# Mutating a nanobody against an Activator of Hsp90 ATPase homologue

The target was an Activator of Hsp90 ATPase homologue 1/2-like C-terminal domain-containing protein from unclassified Mycoplasmatota.

Target sequence: MMKYKVDLLIDAPIEDVFELYTTQEHFENWEIGLKRIESEVLDIFSKDSVSYLIFDNHGQEMKMKMTIKDKIEPDYLDVVYEVAGAYNRCKNKFFQENGQTLWVMDVEFVFDKDMGIPIERFIEKTKSGMDIFKHYVIEQQMKK

Starting nanobody, numbered sequentially along the chain: EVQLVESGGGLVQAGGSLRLSCVASGITHNLYIMAWYRQPPGNERDWVATIVFNITLYADSVKGRFTVSRDNAKNTLYLQMNSLEPEDTATYYCWDFQLDIWGQGTLVTVSS

Here is the predicted structure of the unmutated complex.
């Protein structure tokens, strides 16, 4: 089991950040490699919803199960991502900070087998993914 | 019976490039978590790179020089190795997480 925390400051109001993070159309635009989403619910970010994210990951379609464990507007999203033998839970917390948003992600990974991968590699990739969303938010703010 | 077979190893001069392949046969479902490891002569097997979830992770020693990819239709995992160094000399193995199986390995020798 691997646990860590990452944070990032985004130059946008909390309501704008949270809306962009929890809107399917935007998620499909910023999430690298996401091809489509398979779901039986209209709002894939509603509490207890289950959806399947289909990625093009280095030439292979990969199906990832996404479960929304909890959602509290405008400041909390608890998400679980799963593939066979691997579990990732991300508790996203958002704080209004002088016209900006502090995004704190508590991350947990559980693998059925030890892969010998240093935790630092996961932390770096999480930070990189958060930066992609931050950039997307700034781009959306410029279109207003 | 499921098998992983690596190929593409050989002798290359420092600064050169090689592309390794790992072909999975006998597989009846998609393999979502796969990795490359290497074993230098007389040393332990070291982690090189892993595809897991929607991300790819690399060991510090190969980051920026090695790239993992795969071909879904051929059940093949690739390792593109650029800017090779003598320290990259090793037998390279692919590994499937779900089945916990290894290939037989392919030898890469990088001369100075």
């Amino acid at each position: 089991m691997m646990k860590y925390k990452v944070d990032l400051l985004i130059d946008a109001p909390i309501e704008d950040v949270f809306e962009l993070y929890t809107t399917q159309e935007h998620f499909e635009n910023w999430e690298i490699g996401l091809k489509r989403i398979e779901s039986e619910v209209l709002d894939i970010f509603s509490k207890d919803s289950v959806s399947y994210l289909i990625f093009d990951n280095h030439g292979q379609e990969m199906k990832m199960k996404m479960t929304i464990k909890d959602k509290i507007e405008p400041d909390y999203l608890d998400v679980v991502y799963e593939v066979a033998g691997a579990y990732n839970r991300c508790k996203n917390k958002f704080f209004q900070e002088n016209g900006q948003t502090l995004w704190v992600m508590d991350v947990e990974f559980v693998f059925d087998k030890d892969m010998g991968i240093p935790i630092e590699r996961f932390i770096e990739k999480t930070k990189s993914g958060m930066d992609i969303f931050k950039h997307y938010v700034i781009e959306q703010q410029m279109k207003k | 019976e499921v098998q992983l077979v690596e190929s593409g190893g050989g002798l290359v001069q420092a600064g050169g490039s090689l592309r390794l392949s790992c072909v999975a046969s006998g597989i009846t479902h998609n393999l979502y978590i796969m990795a490359w490891y290497r074993q230098p002569p007389g040393n332990e097997r070291d982690w090189v790179a892993t595809i897991v979830f929607n991300i790819t992770l690399y060991a510090d020693s190969v980051k920026g020089r090695f790239t993992v990819s795969r071909d879904n239709a051929k059940n093949t995992l690739y390792l593109q190795m650029n800017s090779l160094e003598p320290e990259d000399t090793a037998t390279y193995y692919c590994w499937d997480f779900q089945l916990d199986i290894w290939g037989q390995g392919t030898l890469v020798t990088v001369s100075s």

Nothing here was measured: every structure and every effect on binding is a computer prediction.

## V to I at position 52, F to V at position 53

When I52 and V53 went into the binder's CDR2, predicted affinity rose sharply. I52 kept the contact with target F111 and also reached F122. The bulky F53 had touched a broad patch and made a backbone hydrogen bond to target N57, whereas V53 settled against target F55, M64 and V83.

Branched hydrocarbon side chains plausibly suited this greasy surface, though neither mutation was tested alone. The pair was carried forward as the incumbent, the best design so far.

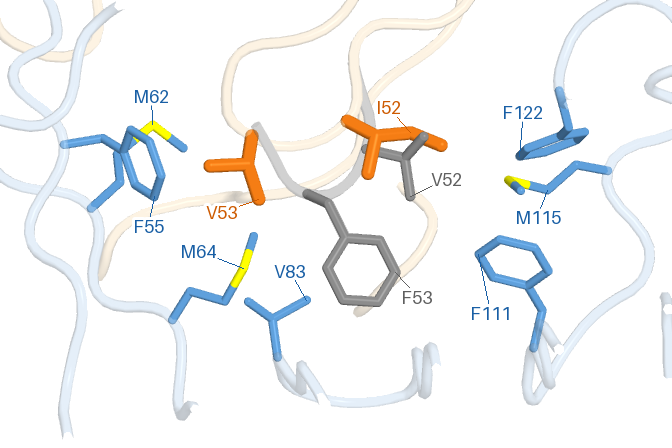
Binder positions 52 (V to I) and 53 (F to V), with old side chains gray, new ones orange, and target residues including F55, M64, F111 and F122 blue. Throughout, dashed lines are the polar contacts of just the one model drawn; the description keeps to bonds found in a majority of the models.

## I to Y at position 55, W to F at position 95

In the model, this variant looked like a far worse binder than the incumbent. Y55 lay against target K125, as the isoleucine had. In CDR3, however, the smaller F95 lost the tryptophan's contact with target M115, and binder F97 lost its backbone hydrogen bond to target K113. A loosened CDR3 may have contributed.

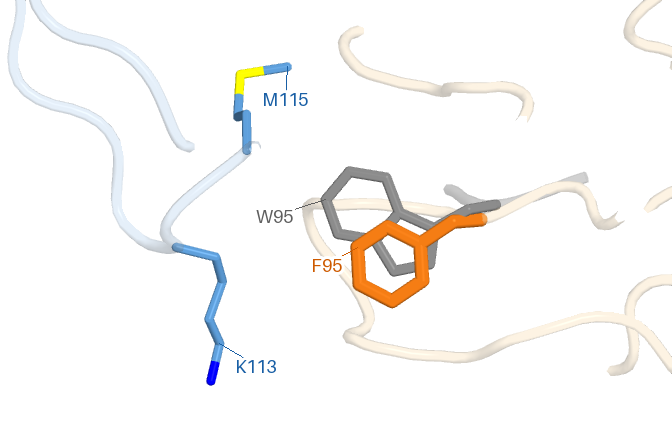
W to F at position 95, with target K113 and M115.

## N to S at position 30, Y to F at position 32, I to T at position 55, L to Y at position 57

This variant showed poorer predicted binding. S30, T55 and Y57 all preserved their predecessors' contacts. In CDR1, F32 still touched target M62 and V83 but, lacking a hydroxyl, lost the hydrogen bond to the backbone of target K63. That was one possible cause among four mutations.

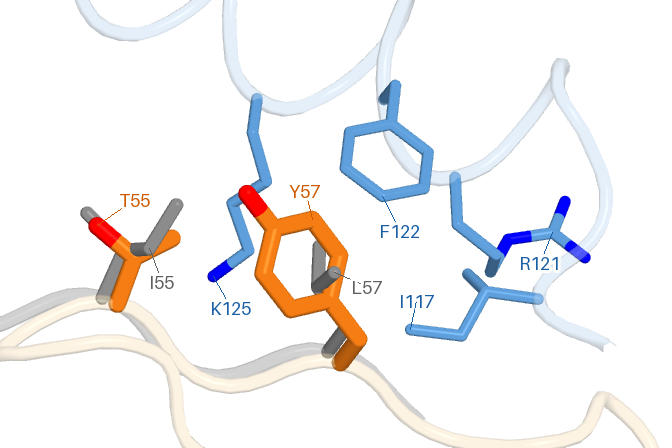
L to Y at position 57 and I to T at position 55, with target I117, R121, F122 and K125.

## N to H at position 30, L to K at position 57

With H30 and K57 in place, computed binding was much weaker than for the incumbent, and the binder could not be placed reliably. N30 had hydrogen-bonded to the backbone of target E61, while L57 had nestled among target I117, R121, F122 and K125. A lysine there would bring positive charge to a partly hydrophobic site already flanked by it, which may have been costly.

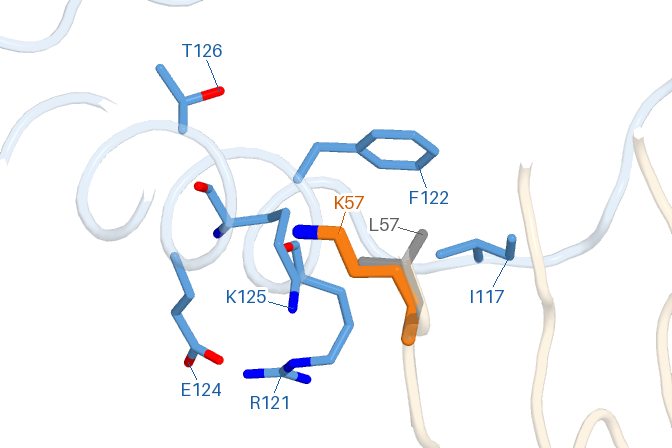
L to K at position 57, overlaid on the incumbent's pose, with target I117, R121, F122 and K125.

## I to Y at position 55, D to I at position 100

The binder received Y55 and I100, and the predicted outcome was a steep decline. Y55 again touched target K125. I100 contacted target D112 and K113 but removed a negative charge from beside that lysine. Binder N30 and Y32 also lost their hydrogen bonds to the target backbone. Both Y55 variants had now fared badly, casting suspicion on the large ring without isolating it.

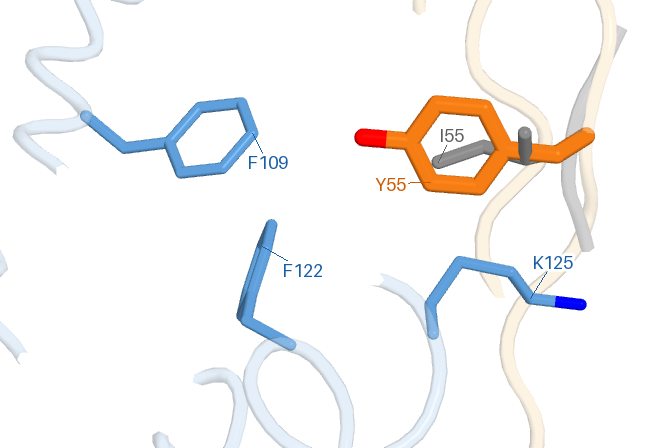
I to Y at position 55, with target F109, F122 and K125.

## L to F at position 57, F to D at position 97

When F57 and D97 were introduced, predicted affinity fell. F57 kept the leucine's partners. F97 had been a hub of CDR3, touching target G85, F111, D112, K113 and M115, with a backbone hydrogen bond to K113. The aspartate gave all that up and sat near the like-charged target D112, making it the likelier culprit.

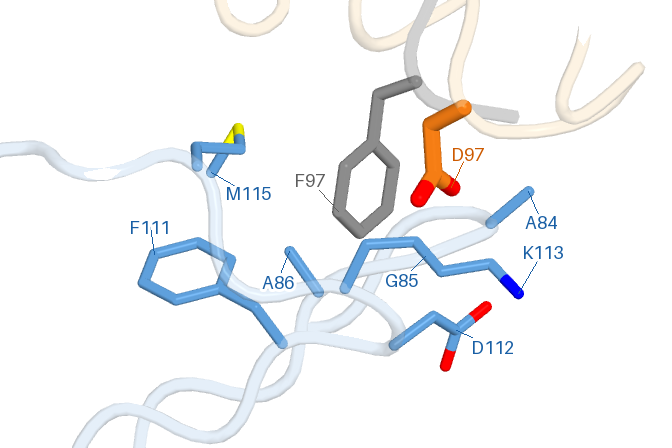
F to D at position 97, with target G85, F111, D112, K113 and M115.

## N to V at position 30, T to E at position 56

This variant looked like a better binder than the incumbent in the prediction. V30 gave up the hydrogen bond to the backbone of target E61 and only grazed E61 and M62. E56 kept the threonine's backbone hydrogen bond to target K125.

A negative charge near that lysine might have helped, but no salt bridge appeared, and the contacts did not explain the gain. Both mutations were carried forward.

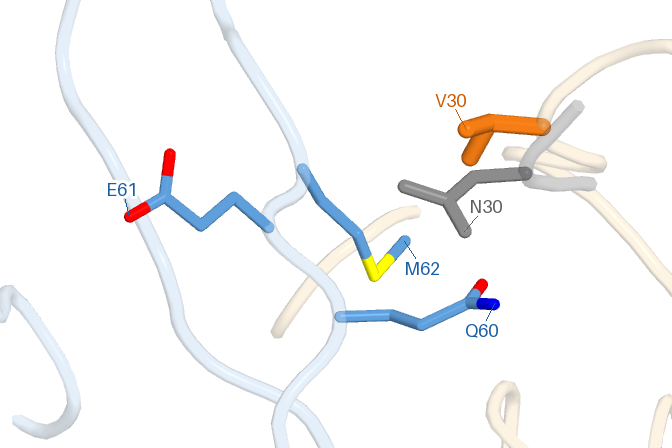
N to V at position 30, with target Q60, E61 and M62.

## Y to E at position 32, V to G at position 53, L to W at position 57, D to E at position 100

This variant showed much poorer modelled binding, with no trustworthy placement on the target. Binder Y32 and V53 had both covered target M62 and V83, so a charged glutamate and a glycine probably stripped away much of that hydrophobic contact. W57 also added bulk where leucine had met target I117 and F122. The blame could not be divided.

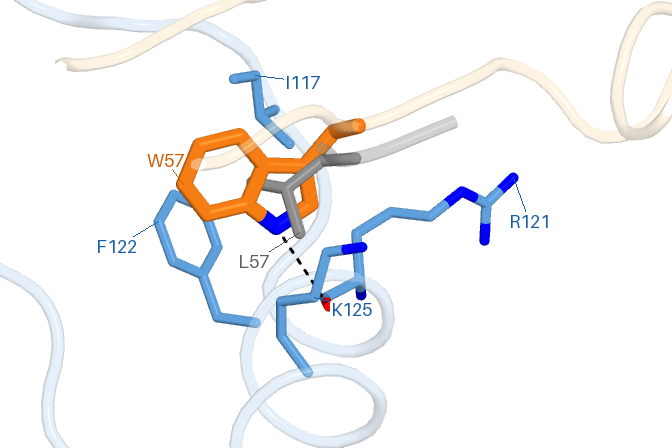
L to W at position 57, with target I117, R121, F122 and K125.

## T to V at position 50, V to W at position 53, Y to W at position 58, F to H at position 97

With these four mutations, predicted binding was far weaker than for the incumbent. V50 and W58 changed little, and H97 retained the phenylalanine's neighbours, though with a more polar ring. W53 lost target F55 and M62 while picking up A86 and a backbone hydrogen bond to N57. Binder E56 lost its bond to target K125.

W53 resembled the original F53, suggesting that large rings sat less well here than valine.

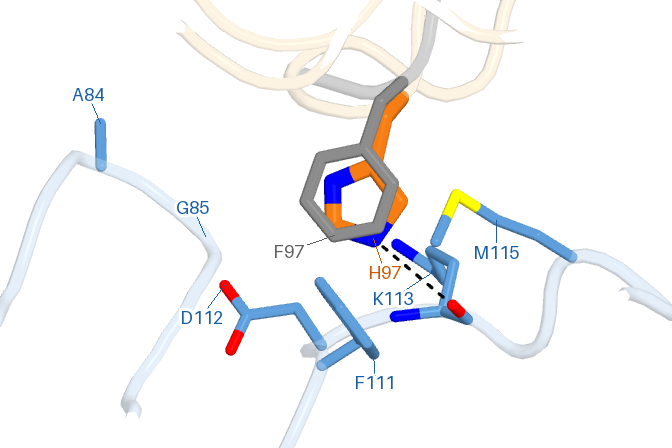
F to H at position 97, with target G85, F111, K113 and M115.

## I to V at position 55, L to P at position 57

CDR2 was given V55 and P57, and the computed result was a large decline, leaving the binder's position uncertain. Both original residues had rested on target K125, and L57 on I117 and F122 too. Proline restricts the backbone and lacks an amide hydrogen, so it may have distorted this stretch.

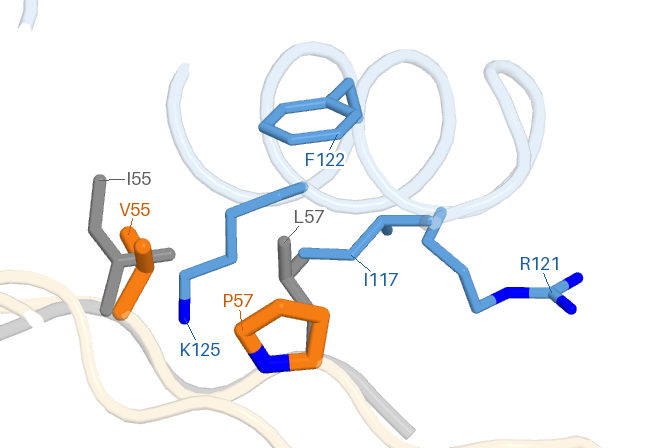
L to P at position 57 and I to V at position 55, with target I117, R121, F122 and K125.

## L to R at position 31, N to H at position 54

When R31 and H54 went in, predicted affinity held. L31 had merely brushed target M62, and R31 did the same with Q60 and M62. H54 leaned on target F55, as the asparagine had. The interface changed little, and the incumbent stayed.

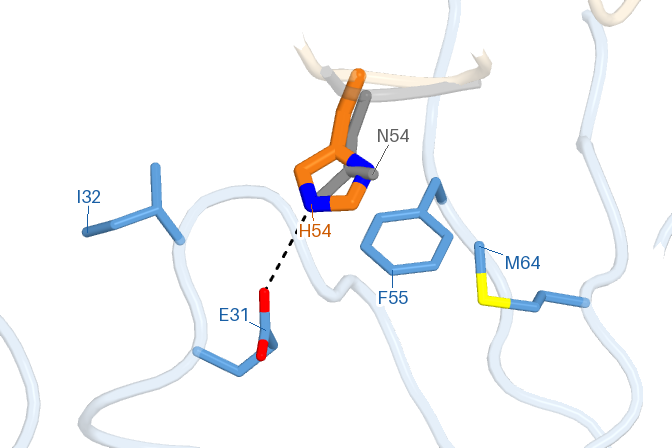
N to H at position 54, with target E31, I32, F55 and M64.

## I to V at position 55, L to A at position 99

In the model, this variant looked neither better nor worse than the incumbent, which remained in place. V55 kept the contact with target K125, and position 99 had no lasting target contact with either side chain. Since V55 was tolerated here, P57 was probably behind the earlier loss.

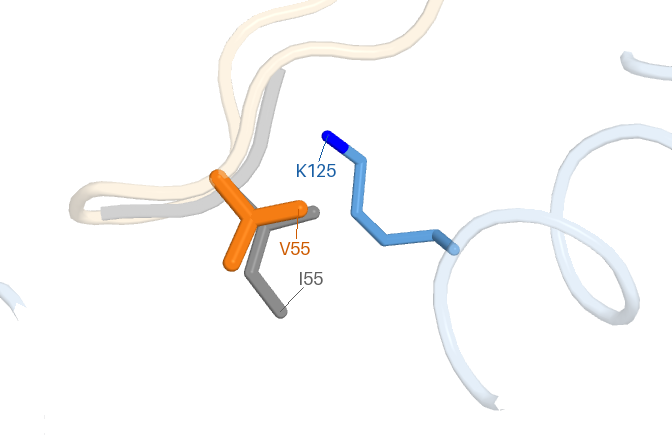
I to V at position 55, with target K125.

## T to I at position 50, E to D at position 56

This variant showed essentially unchanged predicted binding and was not kept. I50 touched target I117, like the threonine. D56 retained the backbone bond to target K125 and added a hydrogen bond to target H58. Meanwhile, binder V53 lost target F55 and M62, and binder L57 lost target I117, so gains and losses may have cancelled.

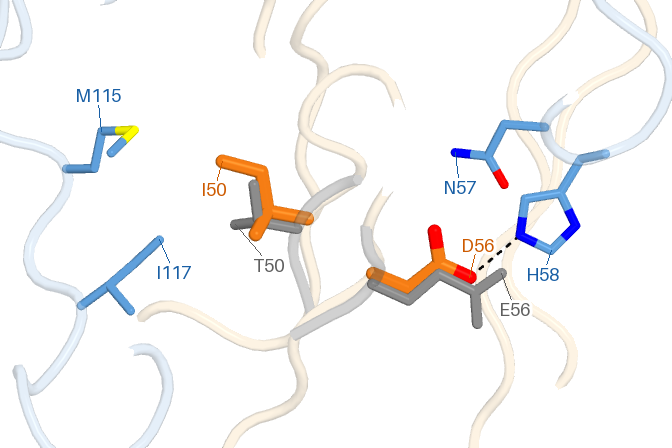
E to D at position 56 and T to I at position 50, with target N57, H58, M115 and I117.

## H to Y at position 29, L to R at position 31, N to H at position 54, L to A at position 99

With these four mutations, predicted binding was stronger than for the incumbent. Positions 29 and 99 made no persistent target contact before or after, and R31 remained peripheral. H54 stayed against target F55 and now hydrogen-bonded to target E31, while binder R70 gained contact with target N57.

R31, H54 and A99 had already appeared in neutral variants, so Y29 may have acted indirectly, or the combination may have mattered. All four were carried forward.

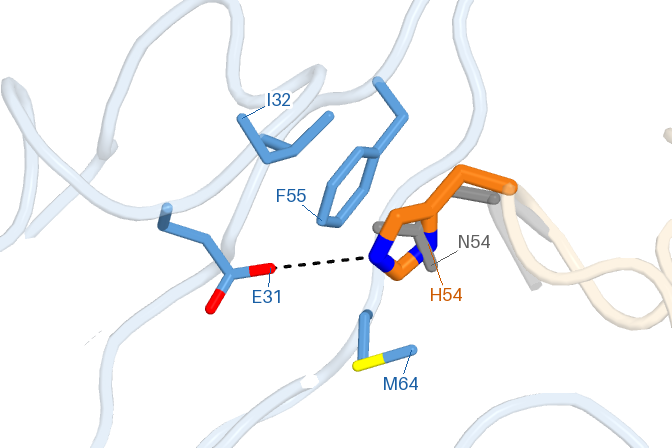
N to H at position 54, with target E31, I32, F55 and M64.

## Y to W at position 32, I to L at position 33, E to D at position 56, W to P at position 95

These four changes were made, and the predicted outcome was a severe decline. W32 shifted from target M62 toward G85 and A86, trading the hydrogen bond to the backbone of K63 for one to A84. L33 touched target M115 and D56 bonded to target H58, but P95 lost the tryptophan's contacts with target K113 and M115. Binder H54 also lost its bond to target E31. The new contacts apparently could not make up for the old.

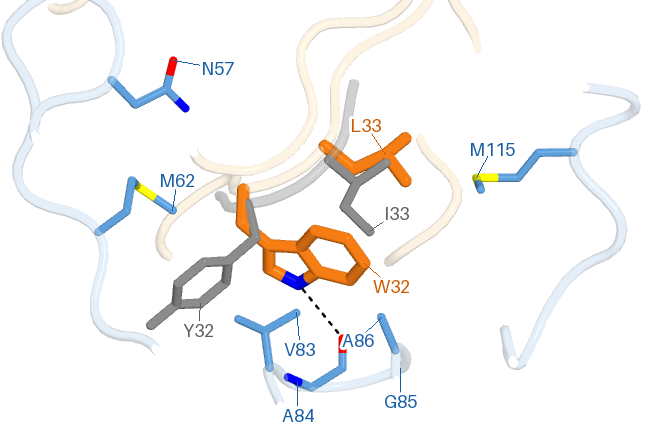
Y to W at position 32 and I to L at position 33, with target M62, V83, A84, G85, A86 and M115.

## V to K at position 30, Y to F at position 32

When K30 and F32 were put in, predicted affinity dropped. K30 swapped the valine's contact with target M62 for a hydrogen bond to the backbone of target E61. F32 kept its packing but again lost the bond to the backbone of target K63, and the bond from binder H54 to target E31 disappeared. Both F32 variants had declined, hinting that the hydroxyl mattered.

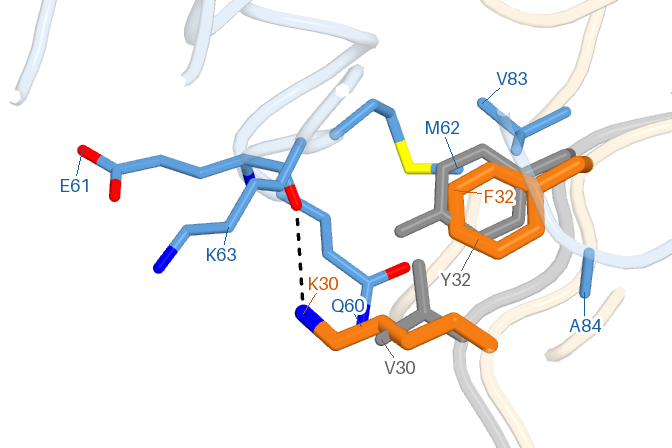
Y to F at position 32 and V to K at position 30, with target E61, M62, K63, V83 and A84.

## What this target wants from a binder

The best design carried Y29, V30, R31, I52, V53, H54, E56 and A99. It had a confidently modelled interface and was predicted to bind far better than the starting nanobody.

Final sequence: EVQLVESGGGLVQAGGSLRLSCVASGITYVRYIMAWYRQPPGNERDWVATIIVHIELYADSVKGRFTVSRDNAKNTLYLQMNSLEPEDTATYYCWDFQADIWGQGTLVTVSS

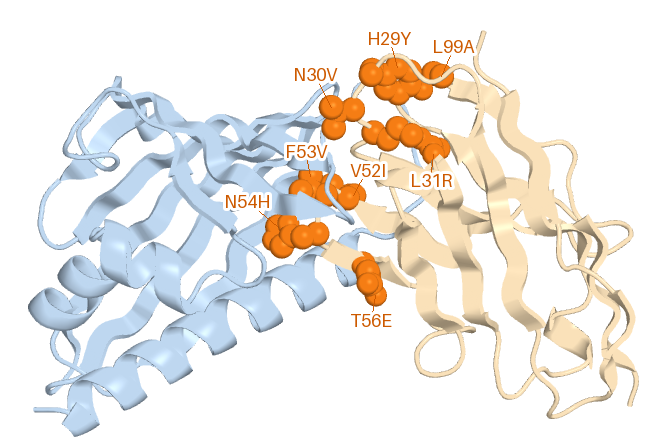
The final complex, with the target pale blue, the binder pale orange and side chains that differ from the start as orange spheres.

The predictions favored branched hydrophobic residues in CDR2: I52 against target F111 and F122, V53 against target F55, M62, M64 and V83, and L57 against target I117, R121, F122 and K125. Position 55 accepted isoleucine or valine. E56 bonded to target K125 through its backbone, and H54 could reach target E31.

Around that core, they favored keeping three aromatics: Y32, with its hydrogen bond to the backbone of target K63, and W95 and F97 against target K113 and M115. D100 kept a negative charge beside target K113. In the unmutated framework, Y37 bonded to the backbone of target M115, W47 covered target I117 and P118, and binder D60 and K63 formed salt bridges with target R121 and E124, respectively.

The predictions argued against large rings at binder positions 53 and 55, polar replacements for F97, and substitutions for Y32, L57 or W95. Because mutations always came in groups, these were patterns across variants and not isolated effects.